# Design review: a minibinder against HxsD

The target was the His-Xaa-Ser system protein HxsD from Oxalobacteraceae.

Target sequence: MKMPLVFDENGDVSLYWSLDEARRNIEEIDVRNNEYVAYDAAGRMLTLSVMNDQSIEIKLAEDMPSHAHDLVAALRRYVNSRQARVDLDSLLLVELLQLIDTGKIKN

Starting binder: SENFRAMSPGELRAAIEGKSKRIAELIAEMAVLLAKAASPSASEEEKKEYRKQAVDAEHEKYQTQSQREQAERVLQ

All structures and binding outcomes here were predicted by computer, not measured.

## 1. Binder position 59

What phenylalanine in place of His59 did was boost predicted binding. It gave up a hydrogen bond to target His69 but kept the packing against target Ala68 and His69 and reached Val72, suggesting that this patch suited a nonpolar ring. The variant became the current lead.

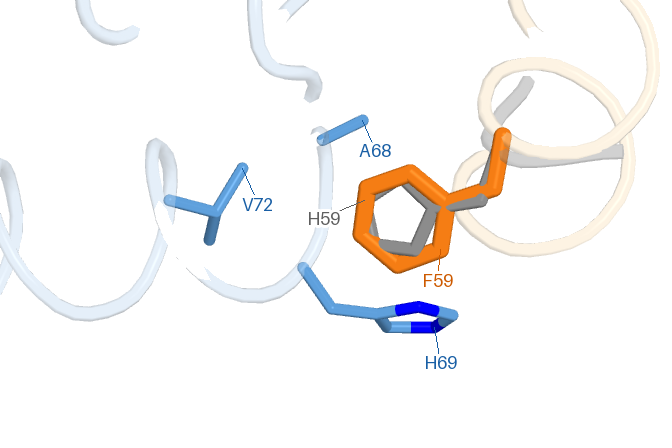
Phenylalanine (orange) in place of His59 (gray), with target Ala68, His69 and Val72 (blue). These views use one predicted model apiece and draw its polar contacts as dashes; the discussion ignores those that don't recur across predictions.

## 2. Binder positions 48 and 69

Introduced together, histidine in place of Lys48 and tryptophan in place of Glu69 left predicted affinity about the same, and neither was kept. His48 gained a hydrogen bond to target Asp87, while Trp69 traded a salt bridge with target Arg44 for packing against target Leu60. Gains and losses may have balanced.

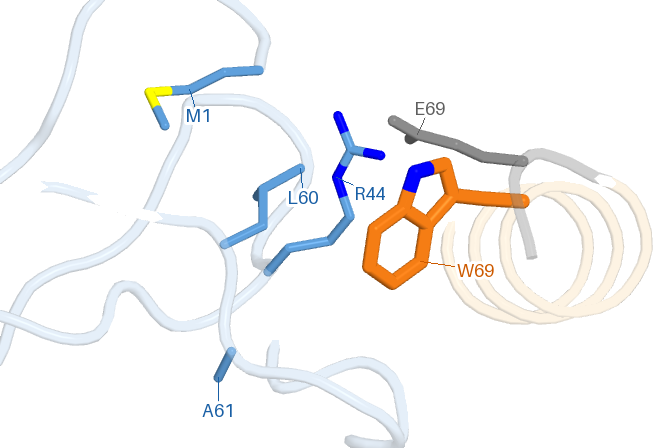
Tryptophan in place of Glu69, with target Arg44 and Leu60.

## 3. Binder positions 51 and 55

With glutamine in place of Arg51 and arginine in place of Val55, modelled binding was weaker than for the current lead. Position 51 lost its salt bridge to target Glu95 and its hydrogen bond to the target's Ser90 backbone. Arg55 exchanged packing against target Leu92 for a backbone hydrogen bond at Asp89, bringing a possibly repulsive charge near target Arg76.

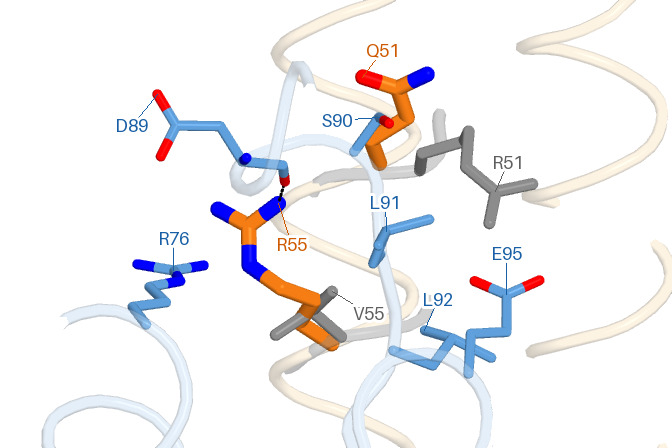
Glutamine in place of Arg51 and arginine in place of Val55, with target Arg76, Leu92 and Glu95.

## 4. Binder positions 62 and 66

The variant with isoleucine in place of Tyr62 and valine in place of Ser66 was a keeper, predicted to bind better. Ile62 stayed against target Ala42 but lost target Leu93. Val66 packed against the target's Arg44 and Ser66, which the binder's serine had only grazed. That packing plausibly helped, though neither replacement was tried alone.

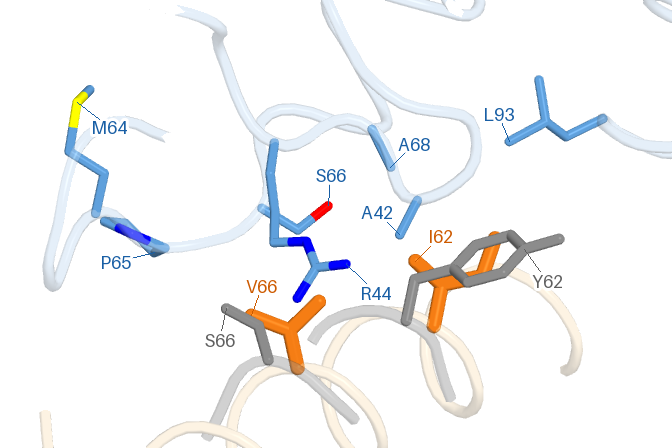
Isoleucine in place of Tyr62 and valine in place of Ser66, with target Ala42, Arg44 and Ser66.

## 5. Binder position 59

In the modelled complex, alanine in place of Phe59 was a strongly affinity-reducing change. The ring had covered target Ala68, His69 and Val72, whereas the methyl group only brushed His69. The patch apparently needed bulk as well as nonpolar character.

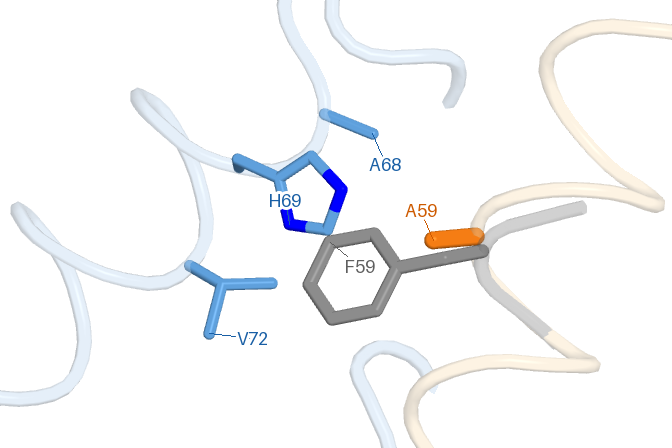
Alanine in place of Phe59, with target Ala68, His69 and Val72.

## 6. Binder positions 66 and 69

What alanine in place of Val66 and lysine in place of Glu69 did was sharply reduce predicted binding, leaving no reliable bound structure. Val66 had rested on target Arg44 and Ser66, and Glu69 had formed salt bridges with target Lys2 and Arg44. Lost packing and charge repulsion could both have contributed.

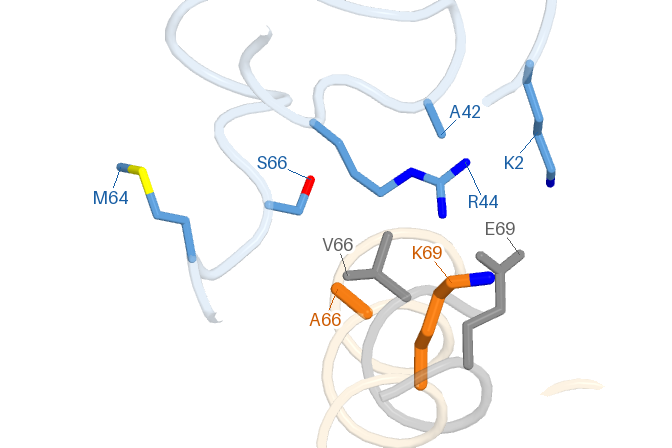
Alanine in place of Val66 and lysine in place of Glu69, with target Lys2, Arg44 and Ser66.

## 7. Binder positions 49 and 70

Introduced into the binder, glutamine in place of Glu49 and histidine in place of Gln70 improved computed affinity, and both were carried forward. Position 49 made no lasting target contact either way. His70 swapped a hydrogen bond to the target's Met64 backbone for packing against target Asp63, the likelier but unproven source of the gain.

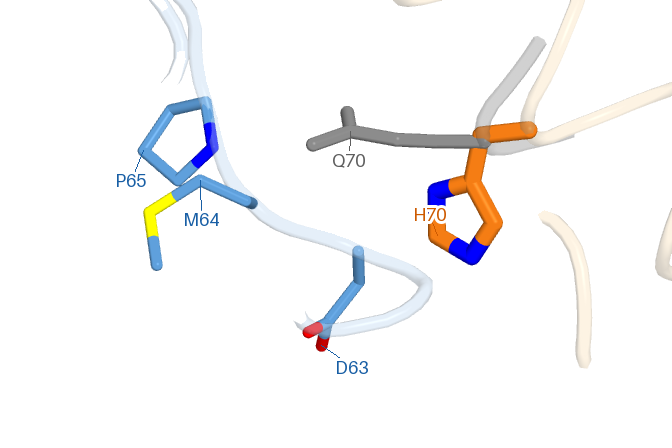
Histidine in place of Gln70, with target Asp63 and Met64.

## 8. Binder positions 5 and 70

With asparagine in place of Arg5 and arginine in place of His70, predicted binding fell below that of the current lead. The neutral Asn5, in a loop, lost the salt bridge to target Glu62, and Arg70 scarcely met target Asp63, where the ring had packed. Either loss could have mattered.

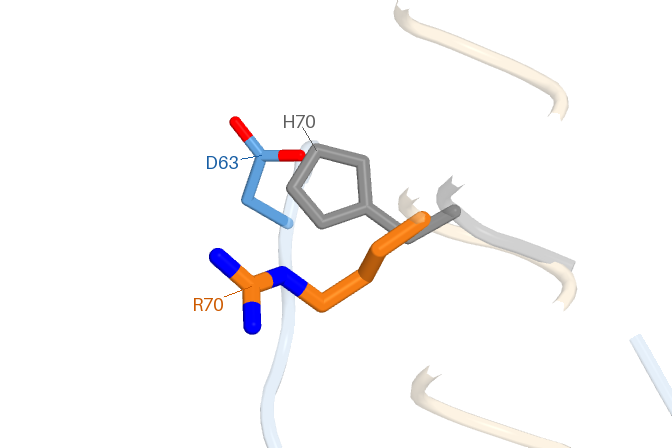
Arginine in place of His70, with target Asp63.

## 9. Binder positions 51, 69 and 73

The variant with phenylalanine in place of Arg51, alanine in place of Glu69 and lysine in place of Arg73 was dropped, predicted to bind far worse. It could not be placed reliably on the target. Removing salt bridges to target Glu95 and Arg44 probably mattered more than altering Arg73, which had only skimmed target Glu62.

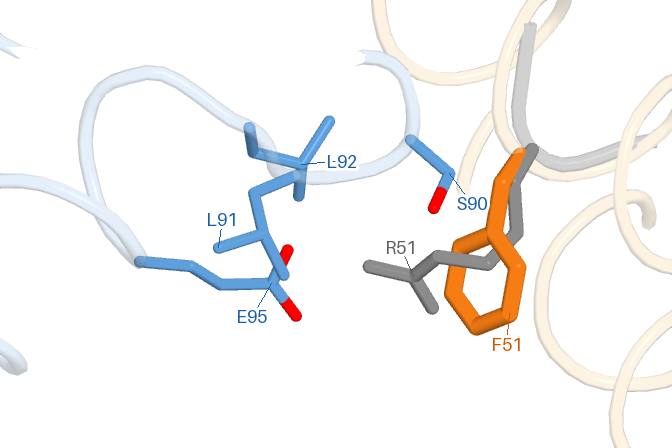
Phenylalanine in place of Arg51, overlaid on the earlier pose, with target Ser90 and Glu95.

## 10. Binder positions 48, 54 and 63

For the complex, leucine in place of Lys48, aspartate in place of Ala54 and methionine in place of Gln63 were predicted to be strongly affinity-reducing, and no dependable pose emerged. The original residues had only grazed target Asp87, Leu92 and Ser66, respectively, so lost contacts explained little. A charge beside nonpolar Leu92 was one possible cause.

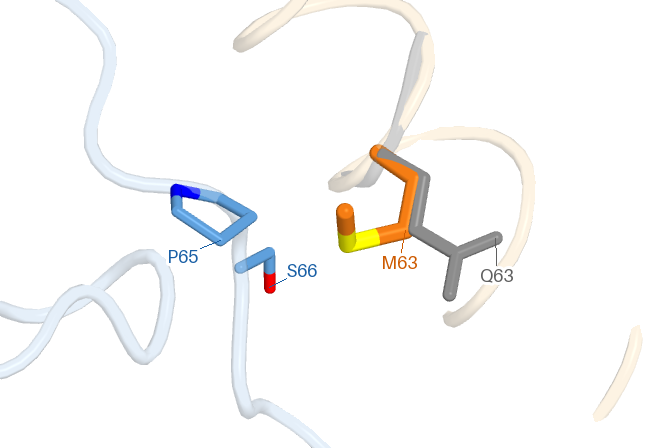
Methionine in place of Gln63, overlaid on the earlier pose, with target Pro65 and Ser66.

## 11. Binder positions 5, 55 and 70

What asparagine in place of Arg5, serine in place of Val55 and lysine in place of His70 did was reduce expected binding. The salt bridge to target Glu62 and the packing against target Asp63 disappeared, and the small, polar Ser55 hardly reached target Leu92. The effects could not be separated.

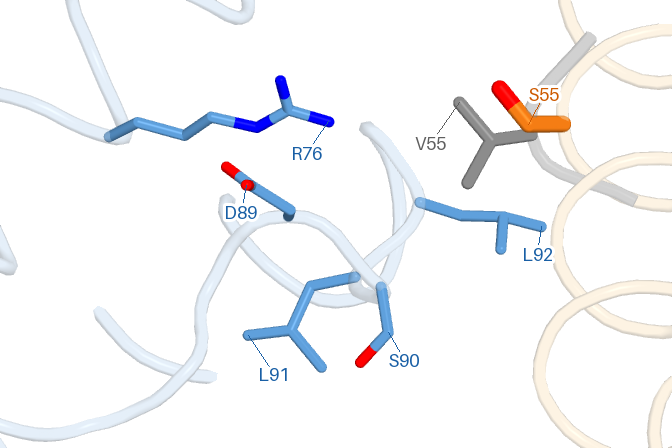
Serine in place of Val55, with target Ser90, Leu91 and Leu92.

## 12. Binder positions 51 and 62

Introduced together, glutamine in place of Arg51 and serine in place of Ile62 severely compromised predicted affinity and left the binding geometry uncertain. Glutamine lacked the charge that had paired with target Glu95, and serine probably offered target Ala42 too little nonpolar surface.

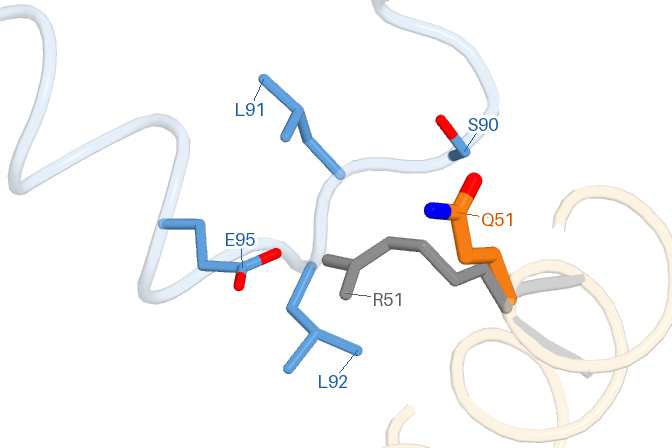
Glutamine in place of Arg51, overlaid on the earlier pose, with target Ser90 and Glu95.

## 13. Binder positions 44, 55 and 63

With proline in place of Glu44, isoleucine in place of Val55 and glutamate in place of Gln63, modelled binding was stronger, and this variant became the current lead. Valine had packed only against target Leu92, while the longer isoleucine also reached Ser90 and Leu91. Binder Leu34 settled against Leu92 too. Pro44 and Glu63 made no persistent target contact, which pointed to Ile55 without isolating it.

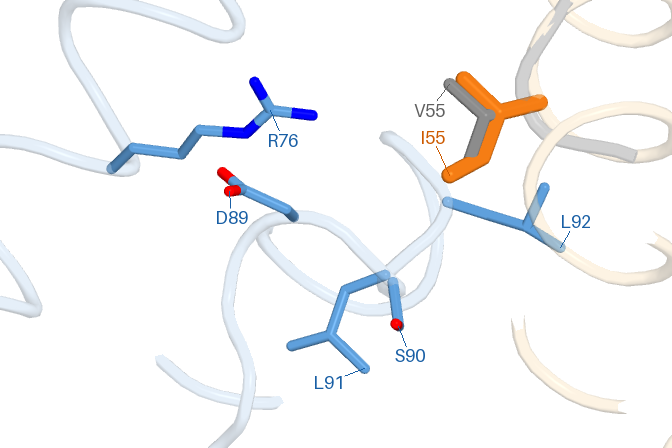
Isoleucine in place of Val55, with target Ser90, Leu91 and Leu92.

## 14. Binder positions 55 and 69

The variant with glutamine in place of Ile55 and tryptophan in place of Glu69 was dropped, with far weaker predicted binding and no trustworthy pose. Since Trp69 had been tolerated in variant 2, the likelier cause was a polar amide where isoleucine had packed against target Ser90, Leu91 and Leu92.

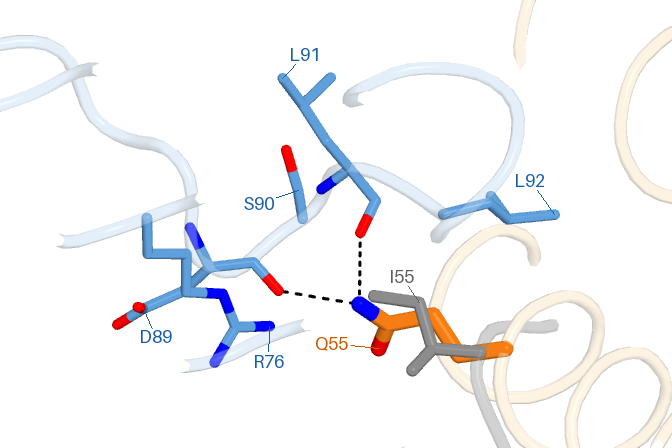
Glutamine in place of Ile55, with target Ser90, Leu91 and Leu92.

## 15. Binder positions 47 and 61

In the computed complex, alanine in place of Lys47 and methionine in place of Lys61 were roughly affinity-neutral and were not kept. Neither position engaged the target consistently, before or after.

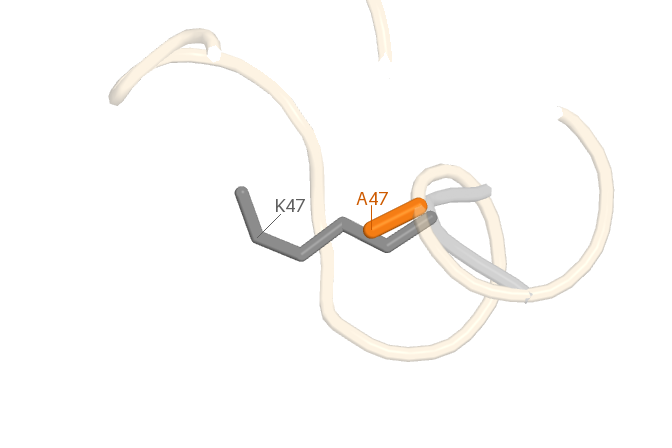
Alanine in place of Lys47, with no target residue close enough to draw.

## 16. Binder positions 27 and 29

What glutamate in place of Ile27 and lysine in place of Glu29 did was leave predicted binding about as it was, so the current lead stood. Both first-helix positions remained without stable target contacts. A new salt bridge from binder Arg5 to target Asp63 brought no evident benefit.

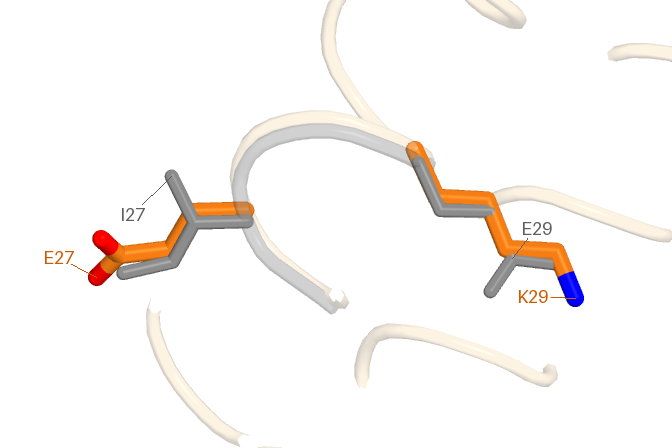
Glutamate in place of Ile27 and lysine in place of Glu29, with no target residue close enough to draw.

## 17. Binder positions 34 and 58

Introduced into the binder, isoleucine in place of Leu34 and glutamine in place of Glu58 greatly lowered computed affinity. Ile34 only brushed target Leu92. Gln58 kept contact with Leu92 and a hydrogen bond to the target's Leu93 backbone, but lost the Leu93 packing and the Val94 backbone bond. A carboxylate may have been better at accepting bonds from two neighbouring backbone amides.

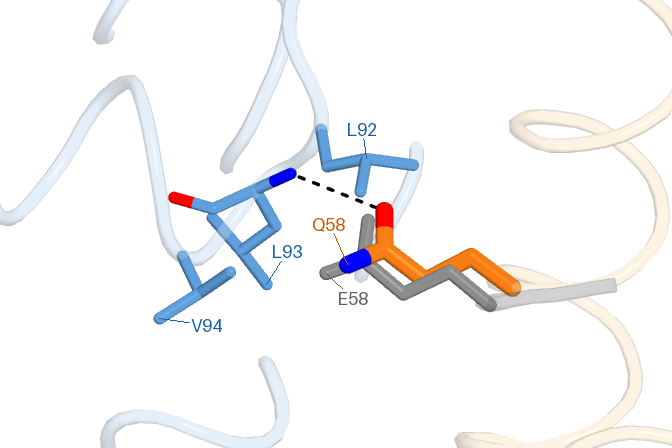
Glutamine in place of Glu58, with target Leu92, Leu93 and Val94.

## 18. Binder positions 34 and 59

With phenylalanine in place of Leu34 and leucine in place of Phe59, predicted binding was far weaker than for the current lead. Phe34 scarcely met target Leu92, and Leu59 held target His69 and Val72 but lost Ala68. Binder Met30 also lost target Leu92, and binder Glu58 lost its Leu93 packing and Val94 bond, suggesting a wider disturbance of the fit.

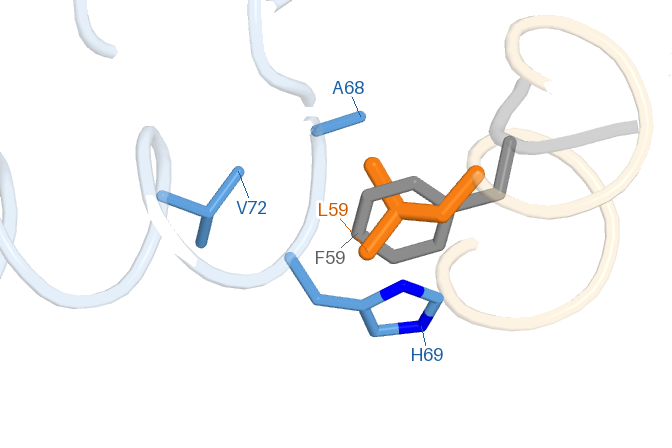
Leucine in place of Phe59, with target Ala68, His69 and Val72.

## 19. Binder positions 51 and 55

The variant with glutamate in place of Arg51 and phenylalanine in place of Ile55 was dropped, expected to bind far worse and lacking a credible pose. Glu51 may have repelled target Glu95, arginine's former partner, and the ring may have crowded the target's Ser90 to Leu92 stretch.

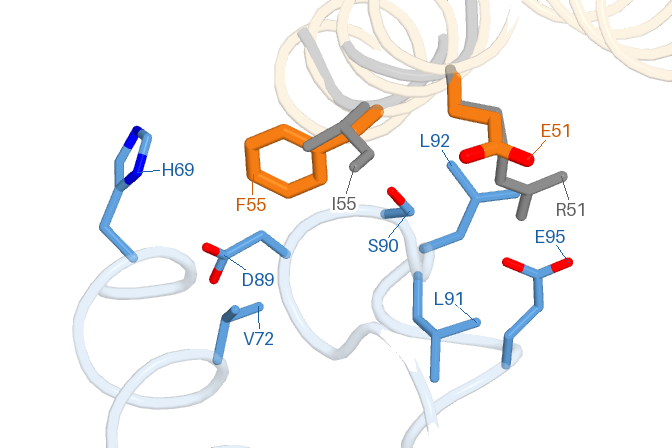
Glutamate in place of Arg51 and phenylalanine in place of Ile55, overlaid on the earlier pose, with target Leu92 and Glu95.

## The final design and what the predictions favored

The best design was variant 13, predicted to bind far better than the start. It carried Pro44, Gln49, Ile55, Phe59, Ile62, Glu63, Val66 and His70.

Final sequence: SENFRAMSPGELRAAIEGKSKRIAELIAEMAVLLAKAASPSASPEEKKQYRKQAIDAEFEKIETQVQREHAERVLQ

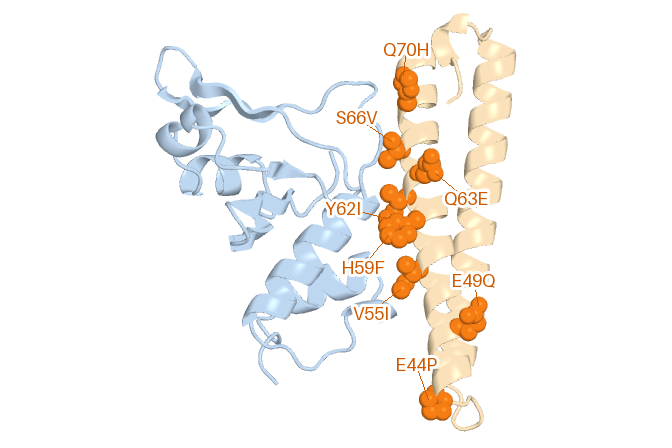
The final complex, with the target pale blue, the binder pale orange and the changed side chains as orange spheres.

The predictions favored a nonpolar core on the binder's second helix. The clearest preference was a large aromatic side chain at 59, against target Ala68, His69 and Val72. Variants with several replacements also supported branched aliphatic residues: isoleucine at 55 against target Ser90 to Leu92, isoleucine at 62 against target Ala42, and valine at 66 against target Arg44. From the first helix, binder Met30 and Leu34 covered target Leu92.

Around that core, the predictions favored arginine at 51 for target Glu95, glutamate at 58 for the target's Leu93 and Val94 backbone, and histidine at 70 against target Asp63. Binder Glu69 paired with target Arg44 but appeared less essential.

The clearest thing to avoid was shrinking position 59. Predicted binding also fell in every variant that replaced Arg51, Glu58, Leu34 or His70, put a polar or aromatic residue at 55, or placed a like charge beside the target's charged residues at 51, 55 or 69, although none of those replacements was tried alone.